Q: The target is the plasmid-encoded bacterial toxin Txe: MIEIFWGDYFKKRYKKWFQKNQNLANIFEMRVTEFSTNPFNPVLKTHSLSGRLSGCWAFRINYKFRIIFRFLDENKTKVQLIDIGSHGEVY

The starting nanobody, numbered sequentially along its chain, is: DVQLVESGGGLVQPGGSLRLSCAASGRTSSIYYMGWFRQAPGKEREFVVAISRLGLKLDAVSLEGRFTISRDNAKNTVYLQINSLRPEDTAVYYCASSTRSGIFRFPDPEYVDYWGQGTLVTVSS

This is the structural model for those sequences.
Amino acid sequence: MIEIFWGDYFKKRYKKWFQKNQNLANIFEMRVTEFSTNPFNPVLKTHSLSGRLSGCWAFRINYKFRIIFRFLDENKTKVQLIDIGSHGEVY
Amino acid sequence: DVQLVESGGGLVQPGGSLRLSCAASGRTSSIYYMGWFRQAPGKEREFVVAISRLGLKLDAVSLEGRFTISRDNAKNTVYLQINSLRPEDTAVYYCASSTRSGIFRFPDPEYVDYWGQGTLVTVSS
């Protein structure tokens, strides 16, 4: 499984997101667990980003929300979570 | 309820490694998350790493991946492997567990349900 790292910025973003989205707690945990098992599982729609977010990637929690992340190693076994939110909130 | 017992602390040299253990007993089937916090003298207790029942791992990015959690489900035990030890890693290390879902809430000490008594790691400078 991929090891997930987080820092203070993501912690703040997650707390704000969770306060508004407590009903998604189970789906969120399931998706992050699926991501850690296989980050390229087609369900996640994982893709690289460009422009100001070049070097970052995104995967979807559901139809509305996604997590922005980056890989920390060449073998793609470790990731840092960067941001969470809807399309307009994170891009 | 749940009891947590840490072991493996001690004195190590900078650059060295140490493995801590935390054995859980009691109502262990109620545990969703286990993990480690640490508290250096004069500082607040801080999150190090956690593992879920399903094997999802969460690490503090500030620790640069030097801290690795693993578990042995048969023994209800988690381990903390600490590599490339630095003087600033000197702290009391606490095992922690939660019966609540949501691994990203676990790093807040307020959401920890059970604490071990701690094991001291001293890194000589």

A: All structures and outcomes here are computed predictions, not measurements.

Q: In the binder's CDR2, L54 rests against target T33, and K57 makes a backbone hydrogen bond with target I4. Is L54→K + K57→I tolerated without loss of affinity?

A: Yes, and predicted affinity even improves, so this variant becomes the template, the best design so far and the base for further mutations. I57 keeps the backbone bond and adds contact with target E3, while K54 only grazes M1 and T33. The added contact may help, but neither mutation can be credited alone.

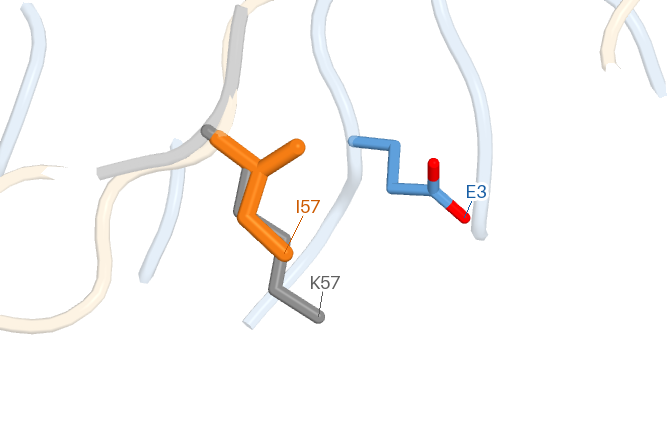
K57→I beside target E3, with the old side chain gray, the new one orange and target residues blue. Throughout, dashed lines are the polar contacts of just the one model drawn; the text follows the consensus of the predictions, so the two can differ.

Q: Binder D108, in CDR3, has no steady target contact. Does D108→H retain, exceed or fall short of the template's binding?

A: It is predicted to fall far short. H108 meets target K11, and binder Y33 stops resting against E29. A bulkier ring with no negative charge may suit this lysine-rich helix poorly.

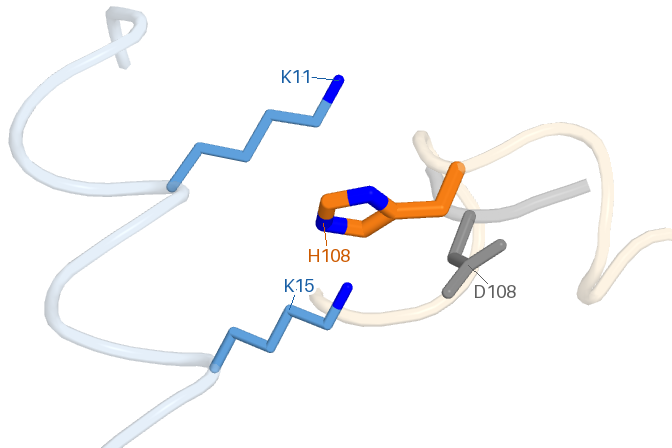
D108→H with target K11 and K15.

Q: Binder I103, in CDR3, hydrogen-bonds to target E29 through its backbone. Which way does affinity move with I103→R?

A: Sharply downward, in the prediction. R103 loses that bond and only brushes E29. Binder Y32 gains a bond to E29, and F104 a backbone bond to Y14, but F104 loses its packing against Y14 and L81. Arginine seems to unsettle the loop instead of pairing with the glutamate.

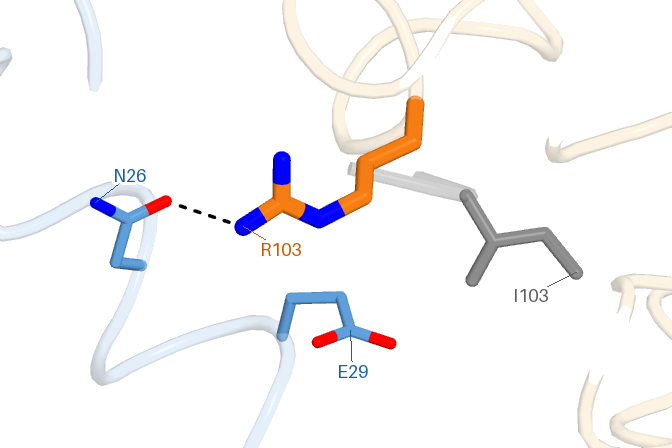
I103→R with target N26 and E29, the old binder overlaid on the new pose.

Q: Binder K54 lightly touches target M1 and T33. Is K54→I tolerated?

A: No, predicted affinity drops steeply, and the binder can no longer be placed reliably. Such faint contacts don't explain this. Since leucine served here at the start, isoleucine's branching next to the backbone may be the trouble.

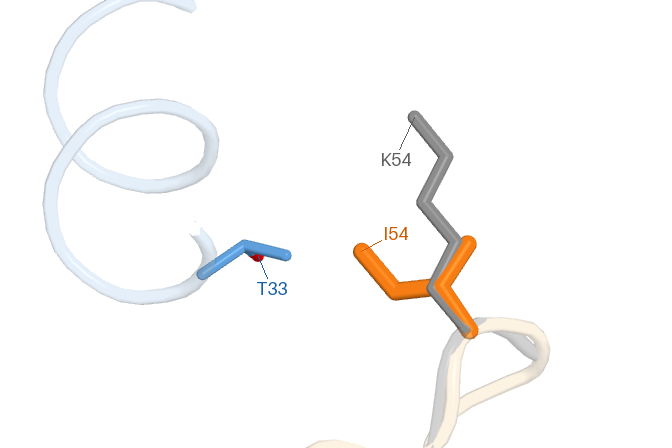
K54→I near target T33, overlaid on the template's pose.

Q: Binder F104, in CDR3, nestles among target W6, Y14, F28, V32 and L81. How does F104→Q compare with the template?

A: Its expected binding falls far short, with no dependable binding arrangement. A polar amide is probably a poor substitute for a ring in this aromatic, hydrophobic pocket.

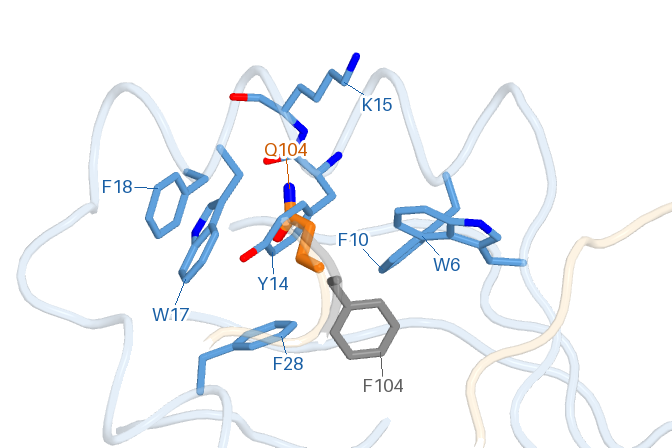
F104→Q among target W6, F10, Y14 and F28, overlaid on the template's pose.

Q: Binder L58, in CDR2, lies against target I4 and W6. Where does L58→N take affinity?

A: Far downward, as modelled, and the binder's position becomes uncertain. Asparagine is near leucine in size but polar, which suggests this patch needs a nonpolar partner.

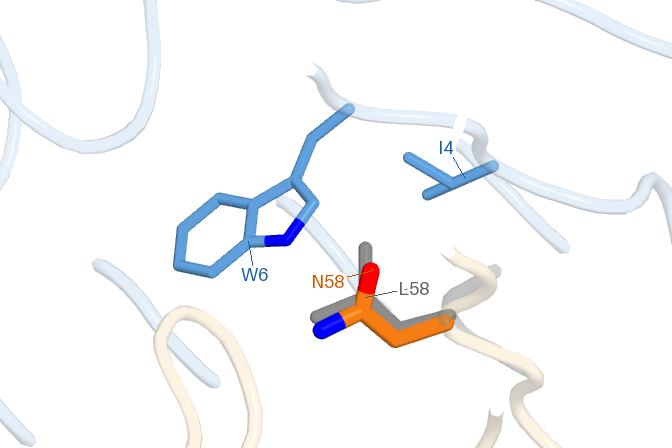
L58→N with target I4 and W6, overlaid on the template's pose.

Q: Binder D59, in CDR2, forms backbone bonds with target I4 and W6, touches F5 and sits near the like-charged E3. D108 has no steady partner. Is D59→I + D108→S tolerated?

A: Yes, with predicted affinity about unchanged, so the template stays. I59 keeps the backbone bonds and leans on E3 and F5, while S108 finds no steady contact. Relief of charge repulsion might be offset by a cost at either position, or both mutations may matter little.

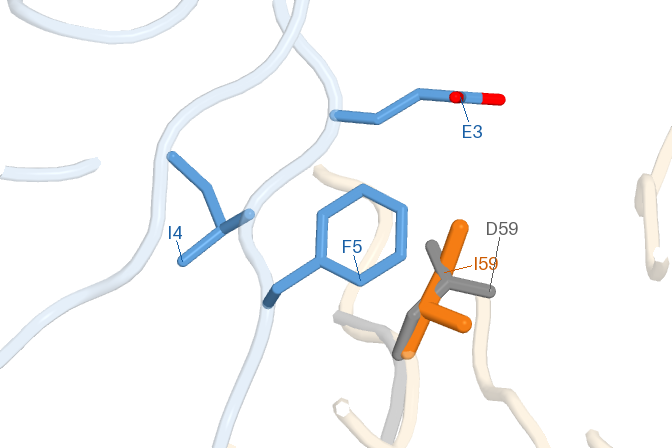
D59→I with target E3, I4 and F5.

Q: Binder I103 bonds to target E29 through its backbone, and F104 fills the pocket by W6 and F28. Does I103→V + F104→A match, beat or trail the template?

A: It trails by a wide margin in the prediction, with no trustworthy placement on the target. Alanine would leave the pocket largely empty, the likelier cause, though valine's share can't be separated.

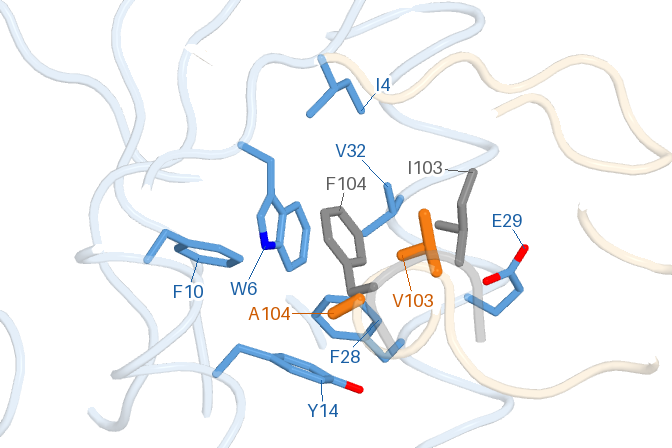
I103→V + F104→A with target W6, Y14, F28, E29 and V32.

Q: Binder Y33, in CDR1, hydrogen-bonds to target E29 and rests against it. Which direction does affinity take with Y33→K?

A: Steeply downward, by the computation. K33 makes no steady target contact, despite the acid nearby. Losing tyrosine's contacts need not be the cause, since a long, charged side chain may itself fit badly here.

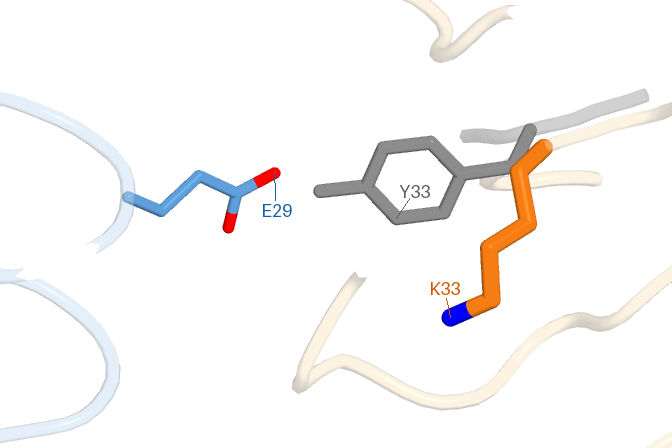
Y33→K near target E29.

Q: Binder K54 skims target M1 and T33, and P107, in CDR3, sits against W6. Can the template take K54→L + P107→V without losing affinity?

A: No, predicted affinity declines. L54 makes the same light contacts and V107 still meets W6, though binder Y33 loses its packing against E29. Proline's rigidity may support the loop, or lysine may be preferable at 54; the pair leaves this open.

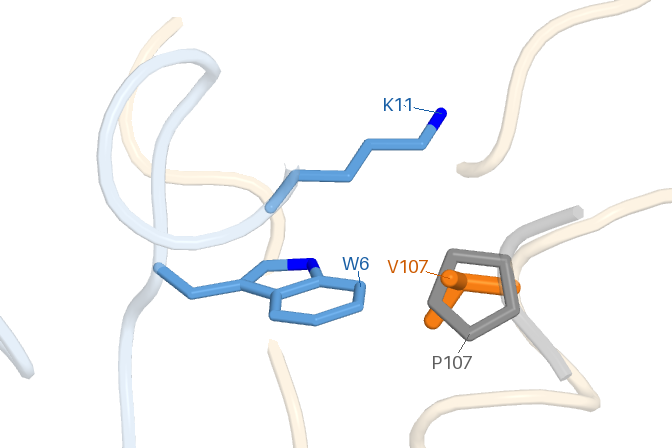
P107→V with target W6 and K11.

Q: Binder D59 touches target F5 and bonds to the I4 and W6 backbone, its charge close to E3. Does D59→G retain, exceed or fall short of the template's binding?

A: It exceeds it in the prediction and becomes the template. G59 keeps the backbone bonds, although it gives up F5 and binder V61 loses contact with G7. Removing repulsion with E3 plausibly helps, and this strand pairing seems to need no side chain at 59.

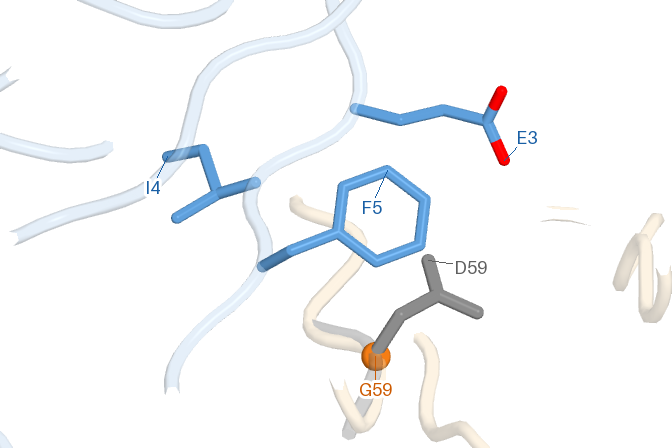
D59→G with target E3, I4 and F5.

Q: Binder L56, in CDR2, contacts target I4 and V32. Which way does L56→F shift affinity?

A: Downward, according to the model. F56 keeps both partners and also reaches S36, so the contacts alone don't explain the loss. The ring may be too bulky for a comfortable fit.

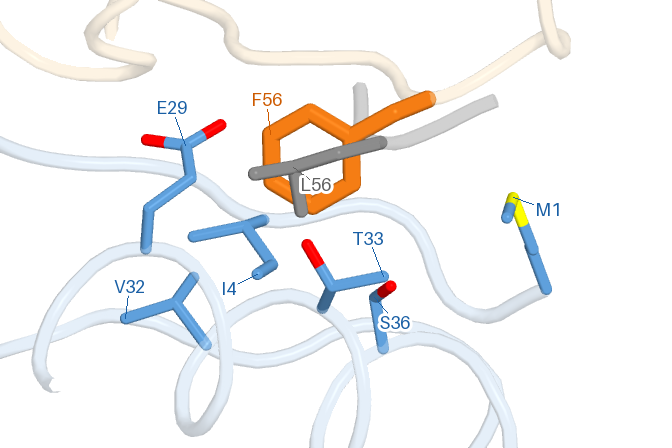
L56→F with target I4, V32, T33 and S36.

Q: Binder L58 covers target I4 and W6, and G59 bonds to their backbone. Is L58→A + G59→F tolerated?

A: No, much of the predicted affinity is lost. A58 hardly reaches I4 and W6. F59 keeps the backbone bonds and lies against E3 and F5, while binder I57 loses E3. Lost hydrophobic coverage at 58 would agree with the asparagine result, but F59 may contribute too.

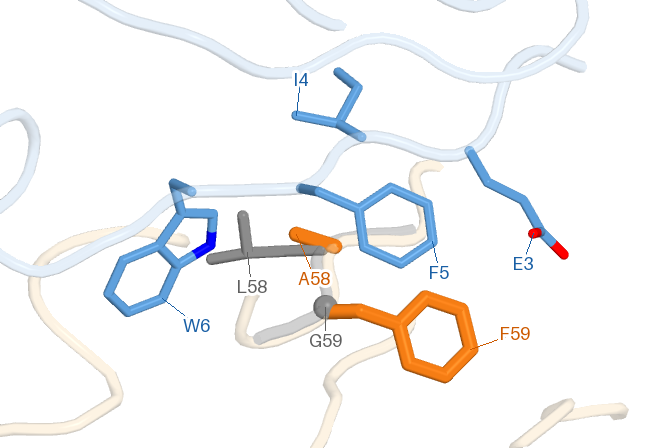
L58→A + G59→F with target E3, I4, F5 and W6.

Q: Binder G55, in CDR2, grazes target M1, and F104 sits among W6, F10, Y14, F28, V32 and L81. Where does G55→R + F104→L stand against the template?

A: Its predicted binding falls short. R55 still only brushes M1. L104 stays in the pocket but misses V32 and L81, and the binder also loses its Y33 bond to E29 and its L56 contact with V32. Leucine probably underfills the pocket, though replacing glycine could also cost something.

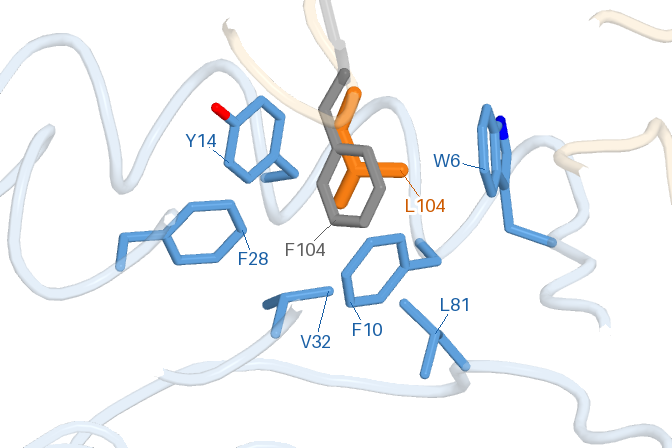
F104→L with target W6, F10, Y14, F28, V32 and L81.

Q: Binder R53, in CDR2, has no steady target contact, and G59 pairs with the target's I4 and W6 backbone. How does affinity move with R53→G + G59→D?

A: It is expected to move downward. G53 has no steady partner either, and D59 regains F5 but brings its charge back beside E3. Undoing the earlier glycine gain could account for this, leaving the effect at 53 unknown.

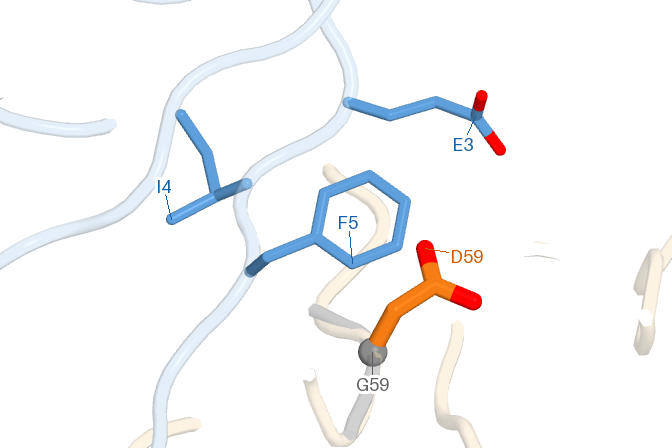
G59→D with target E3, I4 and F5.

Q: Binder L56 rests on target I4 and V32, and G59 makes only its backbone bonds. Is L56→I + G59→D tolerated?

A: No, the computed loss is large. I56 trades I4 and V32 for T33, and D59 again sits close to E3. The drop exceeds that of the previous variant, which shares D59, hinting that isoleucine's shape adds its own penalty.

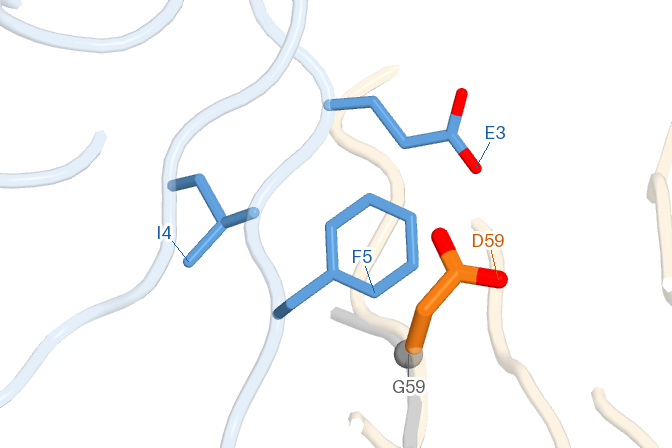
G59→D next to target E3, I4 and F5.

Q: Binder Y33 hydrogen-bonds to target E29. Does Y33→V retain, exceed or fall short of the template's binding?

A: It is predicted to exceed it and becomes the template. V33 has no steady target contact, but neighbouring binder Y32 now bonds to E29 and rests against it. A compact nonpolar residue may let Y32 settle there, which lysine at 33 does not.

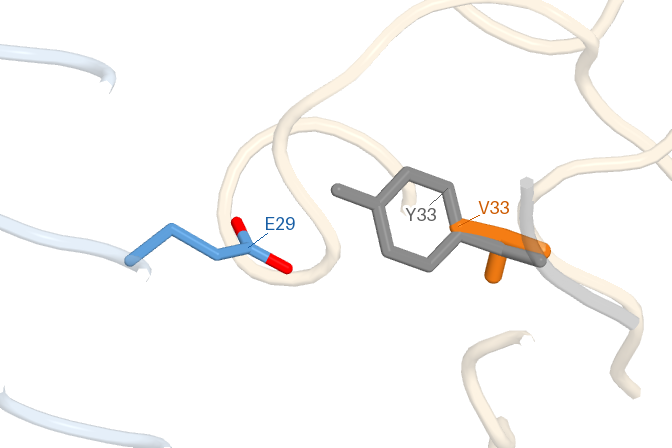
Y33→V near target E29.

Q: Which design is best overall?

A: This last template, carrying Y33→V + L54→K + K57→I + D59→G. It is predicted to bind far better than the start, with a confidently modelled interface. Its sequence is: DVQLVESGGGLVQPGGSLRLSCAASGRTSSIYVMGWFRQAPGKEREFVVAISRKGLILGAVSLEGRFTISRDNAKNTVYLQINSLRPEDTAVYYCASSTRSGIFRFPDPEYVDYWGQGTLVTVSS

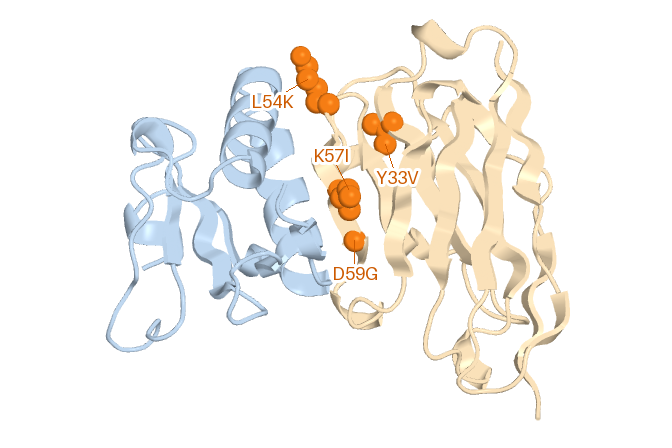
The final complex, target pale blue and binder pale orange, with side chains that differ from the start as orange spheres.

Q: What does this target want from a binder?

A: The predictions favor backbone pairing from binder I57, G59 and V61 to the target strand at I4 and W6, along with well-fitted hydrophobic side chains. That means phenylalanine at 104 for the pocket of W6, Y14, F28, V32 and L81, leucine at 58 over I4 and W6, and leucine at 56 against V32.

Around this core, target E29 takes hydrogen bonds from binder Y32 and the backbone of G102 and I103, with a small nonpolar residue favored at 33. Binder P107 rests on W6, R105 on F18, and D108 forms a salt bridge with K15 in the final model.

The predictions argue against polar or smaller residues at binder positions 58 and 104, an acid at 59 beside target E3, phenylalanine at 56, isoleucine at 54 and histidine at 108. They also disfavor a positive charge at 33 or 103, however inviting target E29 looks.